# Mutations in a nanobody designed against chorismate mutase

The target was chorismate mutase from Alphaproteobacteria: MLEKSMSPKAPKCETMADVRREVDRLDRELVVLLAERQAMMDEAARIKQSRDLVRDEERVEQVVANVLAEAKKTGLSAAIAEPVWRLLIEKSIEHEFGTFDEIRKPR

Starting nanobody (the binder, numbered sequentially along its chain): EVQLVESGGGLVQAGGSLGLSCSASGLTFSDYDMGWYRQAPGKQREFVARIYVNGLIIYADTVKGRFTISRDNAKNTVYLQMNSLKPEDTAVYYCSSRNAYFKWYWGQGTLVTVSS

Modelled complex:
């Protein structure tokens, strides 16, 4: 049990306005983390020595397995987590290819 | 139309300092990741530094501690302060930008020559 500040638990949502406000807050936090994750695709593109290293199917399946394990631990539905992360990974691979190619273009 | 114009290049002695700037037009500057790359004769273009919209900054290992990237969103300008310059830093330096849909734009480059 980590240190607890003396803040009381806020009441649960009573209106749809409350729900939407909390979802919007959470989405802002999620987008921050996704932007940080995306920056690591730029680093991967810089570091990898050849284009054929960008797509690694064994790594894709490992990432999905890791996410599903984390989802189980945190209570996130696998029905949400798996398709979301498979799409995120695919778009991240497309981003990484784009950065890989662009930074190596002749001028 | 997006344009990036670098300035500040020139001849400098080893151990000296030089500041580069890149003025951007035709874009909402605060929405763009900005960066610097360089290319020496006969070499591949290499990454120098990047500053993201969210404030994250990444440097190449070869310039860490000597170079500083910064941006001024009010002036639509990204900067590269280069200190403790070495002959190996001699290159054409290119400004880059990338929009929210990850379309890249590049400047024409500015030459930096570091003499011993």
């Amino acid at each position: 049990m980590l240190e607890k500040s003396m803040s009381p638990k806020a009441p649960k949502c009573e209106t749809m306005a409350d729900v939407r406000r909390e979802v919007d807050r959470l989405d802002r936090e999620l987008v921050v983390l996704l932007a940080e994750r995306q920056a690591m695709m730029d680093e991967a593109a810089r570091i990898k020595q050849s284009r054929d290293l960008v797509r690694d199917e064994e790594r894709v399946e490992q990432v999905v397995a890791n996410v599903l394990a984390e989802a189980k631990k945190t209570g996130l539905s696998a029905a949400i987590a798996e398709p979301v992360w498979r799409l995120l990974i695919e778009k991240s691979i497309e981003h990484e290819f784009g950065t890989f190619d662009e930074i190596r273009k002749p001028r | 139309e997006v344009q990036l114009v670098e300035s500040g290049g020139g001849l400098v002695q080893a151990g000296g300092s030089l500041g580069l700037s890149c003025s951007a037009s035709g874009l909402t500057f605060s929405d763009y990741d900005m960066g610097w790359y360089r290319q020496a004769p006969g070499k591949q273009r290499e990454f120098v530094a990047r500053i993201y919209v969210n404030g994250l900054i990444i440097y190449a290992d070869t310039v860490k501690g000597r170079f500083t990237i910064s941006r001024d969103n009010a002036k639509n300008t990204v900067y590269l302060q280069m200190n403790s310059l070495k002959p190996e830093d001699t290159a054409v330096y290119y400004c880059s930008s990338r929009n929210a849909y990850f379309k890249w734009y590049w400047g024409q480059g500015t030459l930096v020559t570091v003499s011993s």

Every structure and binding outcome here is a prediction from a model of the interface, not a measurement.

Trial 1. If p.Arg98Tyr were made in CDR3 of the starting binder, binding would probably be compromised. Arg98 had formed a salt bridge with target Asp42 and a hydrogen bond with target Thr99, whereas the variant could not be placed reliably on the target. Tyrosine lacks the positive charge that pairs with aspartate, a likely reason for the decline. The starting design remained the current lead.

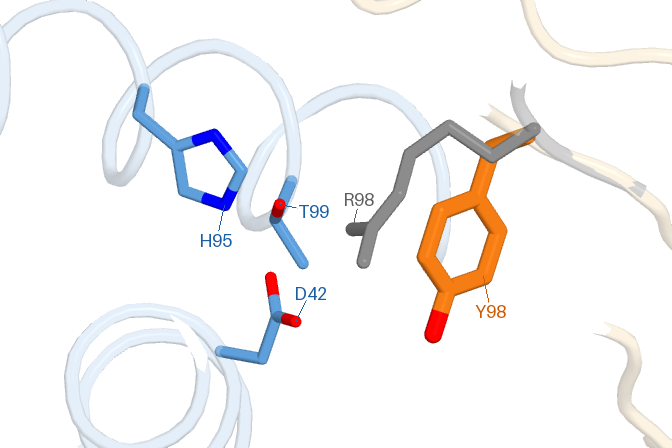
Binder p.Arg98Tyr overlaid on the earlier pose, with the old side chain gray, the new one orange, and target Asp42, His95 and Thr99 blue. Each close-up shows one of several predicted models, with close polar atoms joined by dashes; only those that persist from model to model count as bonds in the text.

Trial 2. Swapped into the current lead, p.Arg98Lys impaired predicted binding and was dropped. The model settled on no dependable binding arrangement. Lysine keeps the charge but is shorter and lacks the branched guanidinium group, so it may have been unable to engage target Asp42 and Thr99 together.

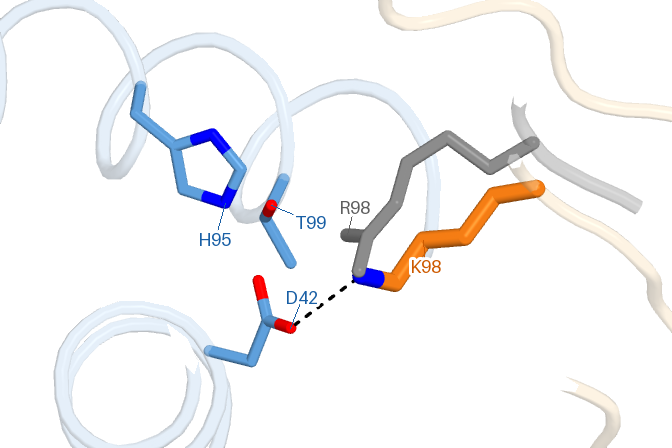
Binder p.Arg98Lys with target Asp42, His95 and Thr99.

Trial 3. Together, p.Leu56Ile in CDR2 and p.Phe102Tyr in CDR3 seemed to hurt modelled binding, and neither was kept. Binder Leu56 had only grazed target Ala39, while Phe102 had rested against target Gln38 and His95. The variant's position was uncertain, and the effect of altered branching at 56 could not be separated from that of the added hydroxyl at 102.

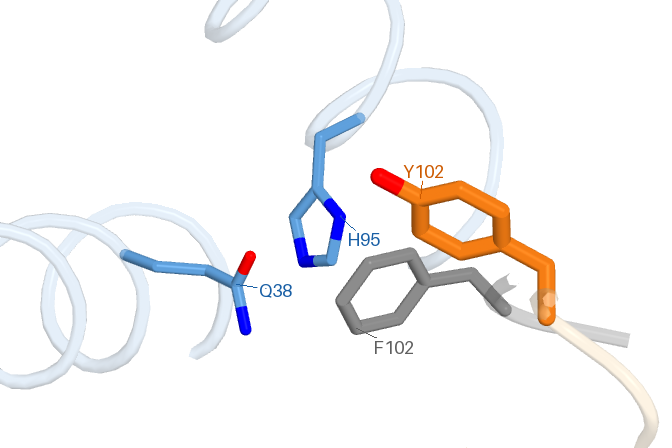
Binder p.Phe102Tyr with target Gln38 and His95.

Trial 4. The CDR2 mutation p.Tyr52Phe was predicted to be affinity-reducing and was discarded. Tyr52 had packed against target Ala39 and Asp42 and hydrogen-bonded to the latter. No trustworthy complex emerged for the variant, but because phenylalanine lacks only the hydroxyl, that hydrogen bond probably mattered.

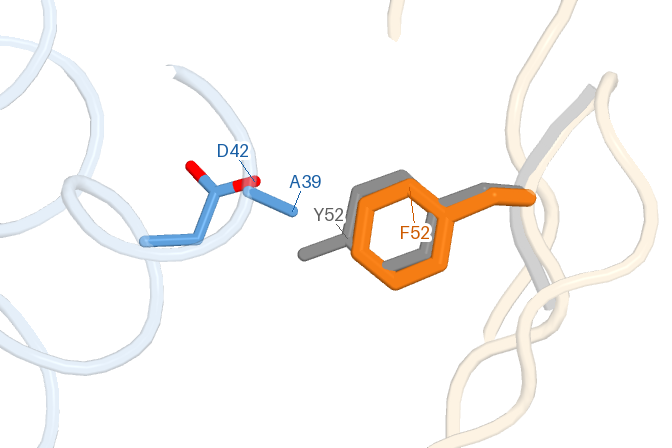
Binder p.Tyr52Phe overlaid on the earlier pose, with target Ala39 and Asp42.

Trial 5. The p.Trp104Tyr variant showed reduced computed binding and was not retained. In CDR3, Trp104 had lain across Thr99, Glu102 and Ile103 of a target helix. The new contacts could not be established, though the smaller ring presumably covered less of that surface.

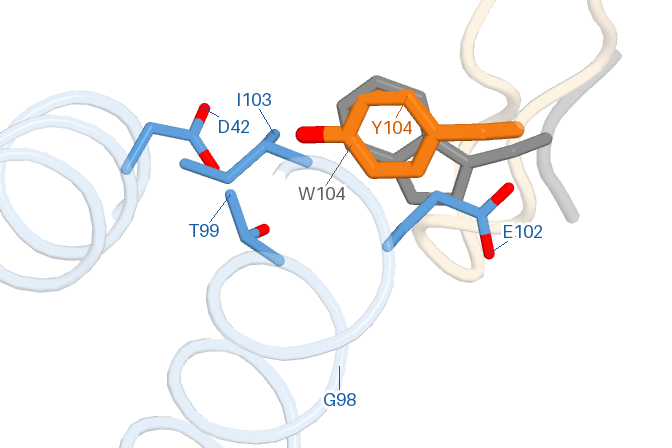
Binder p.Trp104Tyr overlaid on the earlier pose, with target Asp42, Gly98, Thr99, Glu102 and Ile103.

Trial 6. The p.Arg50Glu variant was predicted to bind more tightly than the current lead, and replaced it. In CDR2, Arg50 had leaned on target Asp42 without forming a salt bridge. Glu50 made one with target Arg46, which also gained a hydrogen bond from binder Tyr52. The charge reversal apparently helped by engaging a basic residue on an otherwise acidic stretch of helix.

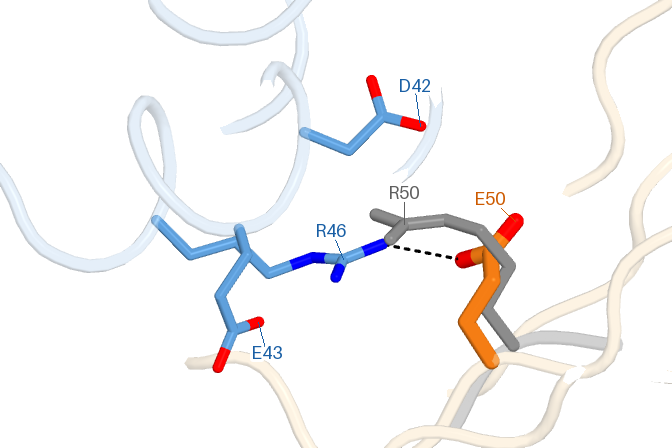
Binder p.Arg50Glu with target Asp42, Glu43 and Arg46.

Trial 7. Were p.Glu50Asp introduced, binding would be expected to weaken. Glu50 had paired with target Arg46, but the aspartate variant had no well-defined placement. With the same charge and one methylene fewer, aspartate may have fallen short of that partner. Glu50 was carried forward.

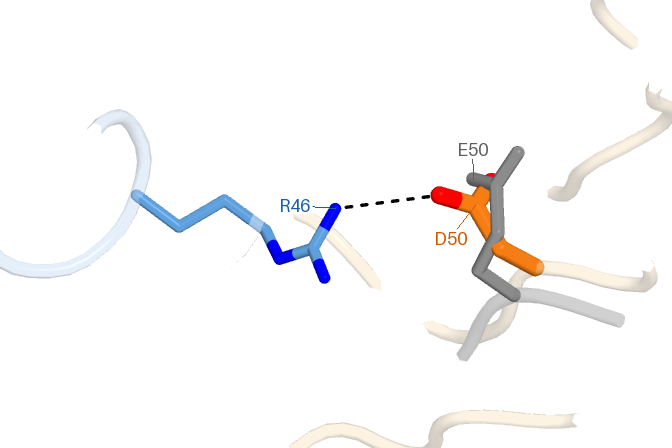
Binder p.Glu50Asp with target Arg46.

Trial 8. Introduced into the current lead, p.Phe102Asn greatly boosted predicted binding and was adopted. Phe102 had packed against target Gln38 and His95. Asn102 left Gln38, stayed against His95, and hydrogen-bonded to the His95 backbone and to target Thr99. A small polar side chain seemed to suit this polar site better than a bulky ring. The gain came despite like charges drawing close, with binder Glu50 near target Asp42 and binder Arg98 near target Arg46.

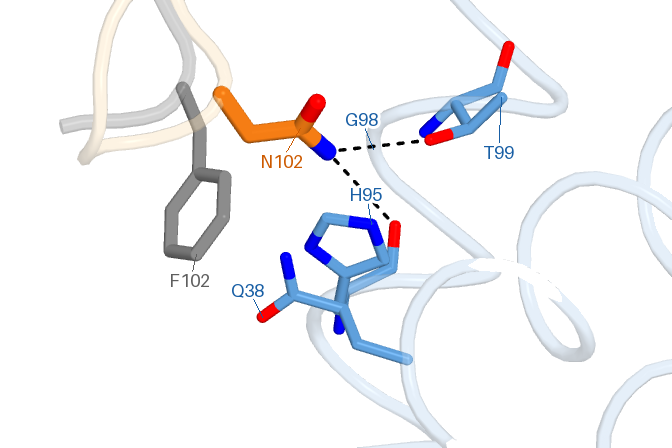
Binder p.Phe102Asn with target Gln38, His95, Gly98 and Thr99.

Trial 9. The mutation p.Arg98Ser seemed to hurt modelled binding severely and was rejected. Serine made no lasting contact with the target, so the salt bridge to Asp42 and the hydrogen bond to Thr99 disappeared. Both like-charge pairings also went away, but any relief was evidently small beside the loss of the arginine's interactions.

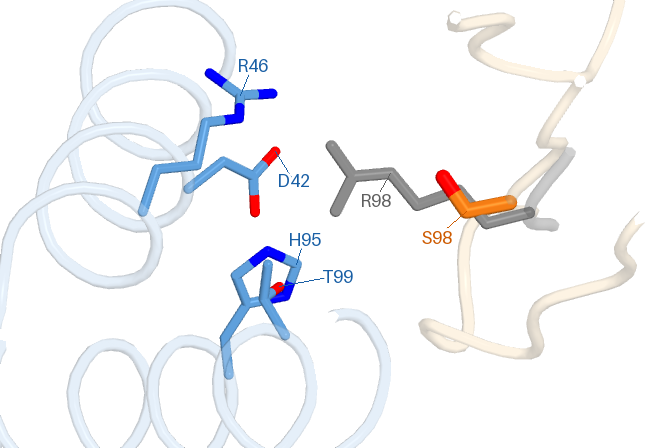
Binder p.Arg98Ser with target Asp42, Arg46, His95 and Thr99.

Trial 10. The prediction for p.Trp104Lys was strongly affinity-reducing, and the current lead stood. The variant could not be positioned with confidence. Although lysine might in principle pair with target Glu102, its thin, flexible chain was probably a poor substitute for the broad ring that had covered target Thr99, Glu102 and Ile103.

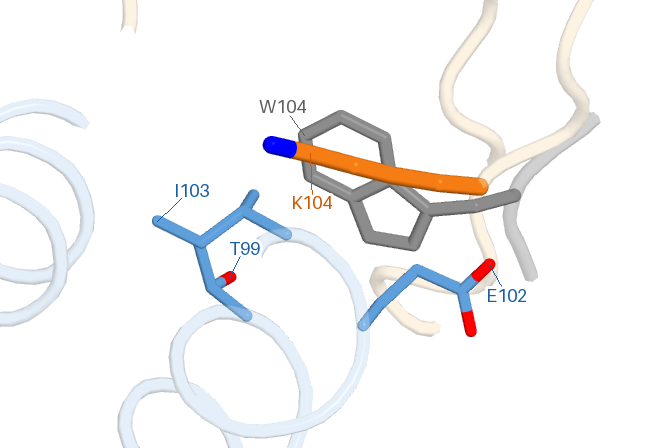
Binder p.Trp104Lys overlaid on the earlier pose, with target Thr99, Glu102 and Ile103.

Trial 11. The variant combining p.Glu50Arg and p.Asn54Phe, both in CDR2, showed improved computed binding and became the current lead. Asn54 had scarcely reached target Ala35, whereas Phe54 packed against Ala35 and Glu36. The restored Arg50 formed a salt bridge with target Glu43, replacing the glutamate's bridge to Arg46 and ending its like-charge approach to Asp42.

Elsewhere, binder Arg98 no longer sat close to target Arg46, Tyr52 lost its hydrogen bond to that residue, and binder Trp106 stopped packing against target Glu102. Added nonpolar contact and better charge matching were both plausible contributors, but neither mutation was tested alone in this background.

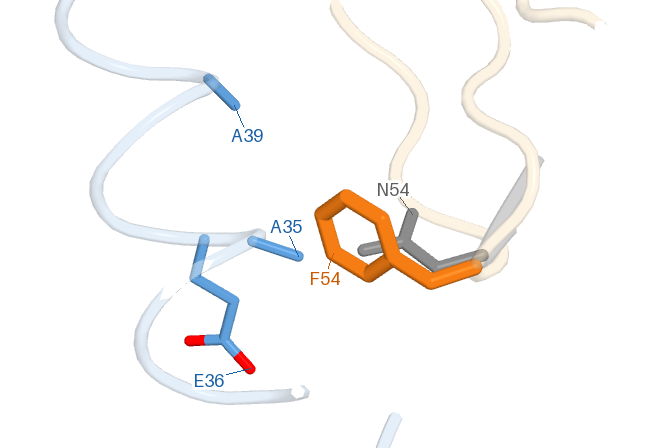
Binder p.Asn54Phe with target Ala35, Glu36 and Ala39.

Trial 12. The p.Asn102Ser variant was predicted to bind about as tightly as the current lead, which kept Asn102. Serine merely brushed target His95 and made neither of the asparagine's hydrogen bonds, and the salt bridge from binder Arg50 to target Glu43 was also lost. These contacts did not explain the neutral result. It suggested that the gain in trial 8 owed more to removing phenylalanine than to particular hydrogen bonds.

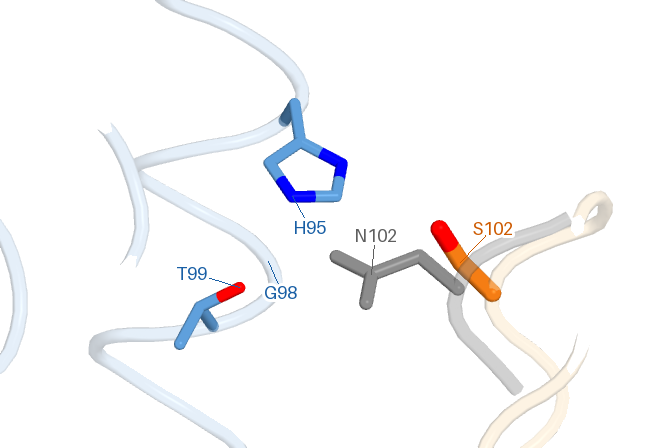
Binder p.Asn102Ser with target His95, Gly98 and Thr99.

Trial 13. If p.Phe54Pro and p.Arg98Gln were made together, binding would be expected to suffer badly, and neither was carried forward. No reliable bound structure was obtained. Proline removed the ring that had met target Ala35 and Glu36 and may have distorted CDR2, while neutral glutamine could not keep the salt bridge to target Asp42. Either or both could have been responsible.

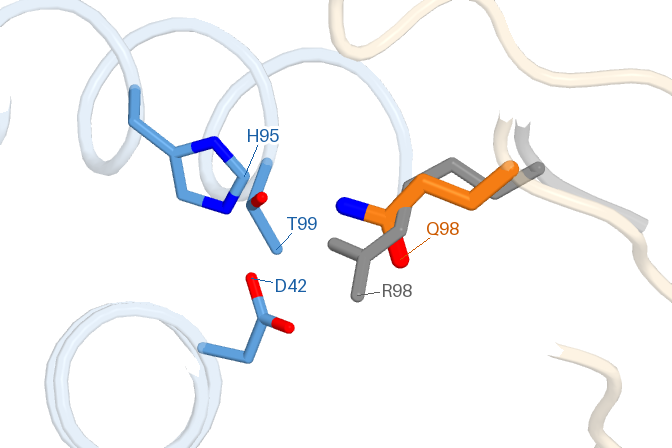
Binder p.Arg98Gln with target Asp42, His95 and Thr99.

Trial 14. Placed in the current lead, p.Trp104Arg impaired predicted binding and was set aside. Arginine still lay against target Glu102, without a salt bridge, but no longer covered Thr99 or Ile103. Binder framework residue Trp106 also lost its hydrogen bond to Glu102. This patch appeared to reward broad packing more than complementary charge.

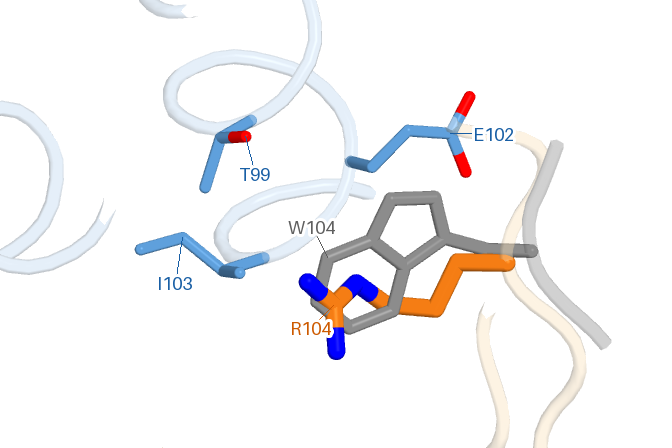
Binder p.Trp104Arg with target Thr99, Glu102 and Ile103.

Trial 15. The mutation p.Arg98Tyr, now made alongside Phe54 and Asn102, seemed to hurt modelled binding greatly and was not kept. Tyr98 packed against and hydrogen-bonded to target His95, in place of the arginine's bonds to Asp42 and Thr99. Binder Asn102 meanwhile lost its contacts with His95 and Thr99. The ring may have displaced it, but given trial 12, losing the arginine's own bonds was the likelier main cause.

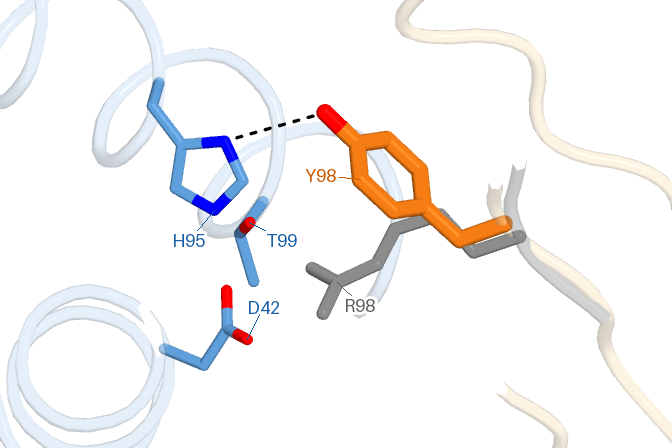
Binder p.Arg98Tyr with target Asp42, His95 and Thr99.

Trial 16. The CDR2 mutation p.Leu56Arg was computed to be sharply affinity-reducing, so Leu56 stayed. Leucine had made only glancing contact with target Ala39, and arginine likewise skimmed Ala39 and Met40. Binder Arg50 traded its salt bridge with target Glu43 for packing against Asp42, and binder Asn102 lost its packing on target His95 and its hydrogen bond to Thr99. A charge beside nonpolar residues may have unsettled the interface, but similar losses were tolerated in trial 12, so the contacts did not fully account for the drop.

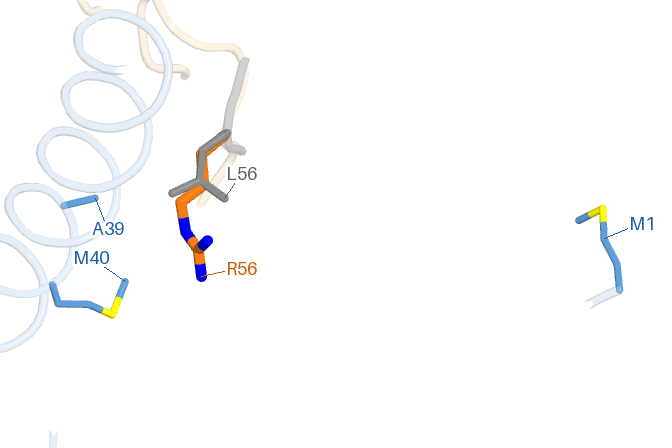
Binder p.Leu56Arg with target Met1, Ala39 and Met40.

Trial 17. The p.Trp104His variant showed reduced predicted binding and left the current lead unchanged. Histidine kept contact with target Glu102 but not with Thr99 or Ile103, and binder Trp106 again lost its hydrogen bond to Glu102. As with the other replacements here, the side chain probably offered too little flat surface to span the patch.

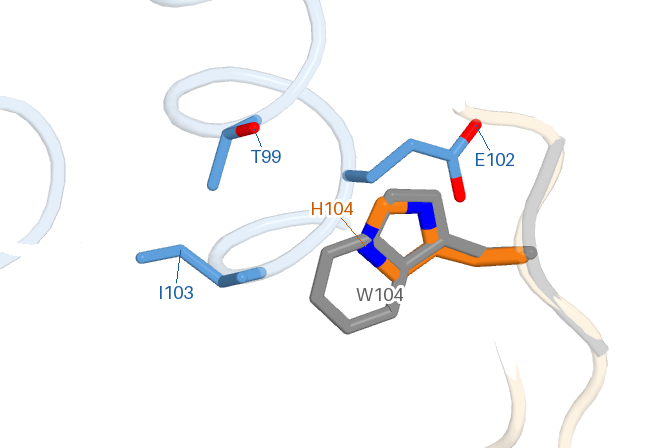
Binder p.Trp104His with target Thr99, Glu102 and Ile103.

The best design overall came from trial 11. It differed from the start by p.Asn54Phe and p.Phe102Asn, position 50 having returned to arginine, and was predicted to bind far better, with a confidently modelled interface.

Final sequence: EVQLVESGGGLVQAGGSLGLSCSASGLTFSDYDMGWYRQAPGKQREFVARIYVFGLIIYADTVKGRFTISRDNAKNTVYLQMNSLKPEDTAVYYCSSRNAYNKWYWGQGTLVTVSS

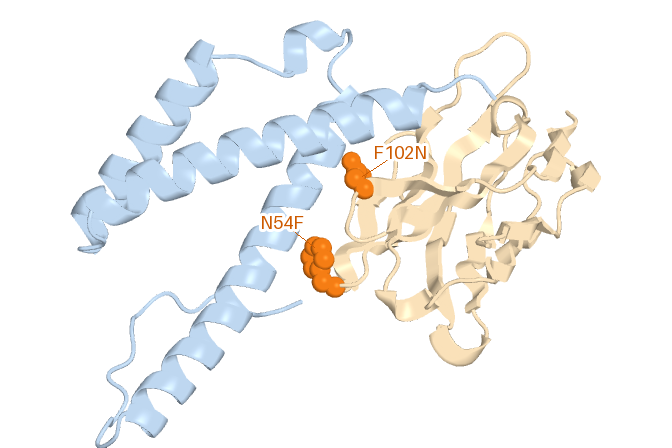
The final complex, with the target pale blue, the binder pale orange and the side chains that differ from the start as orange spheres.

Against this largely helical, acid-rich site, the predictions favored a binder anchored by Arg98 and Trp104, neither of which tolerated any replacement tried. Position 98 called for arginine, linking target Asp42 and Thr99, and even lysine fell short. Position 104 called for a large aromatic surface across target Thr99, Glu102 and Ile103. At binder position 102, near target His95, a small polar residue was preferred, with asparagine and serine about equal.

In CDR2, the predictions favored tyrosine at 52, with its hydroxyl available to target Asp42, and a long charged side chain at 50. Glutamate there reached target Arg46, while arginine reached target Glu43 in the best design, where it came together with Phe54 lying on target Ala35 and Glu36. Untested binder residues completed that interface: Tyr37 on target Ile103, Phe47 on Arg46, Ile58 on Glu43, Trp106 hydrogen-bonded to Glu102, and Arg45 hydrogen-bonded to the backbone of Glu102 and Lys105.

The predictions argued against aspartate at binder position 50, phenylalanine at 52, arginine at 56 and a bulky ring at 102. They also argued against trading the packing of Trp104 for positive charge, even beside an acidic target residue.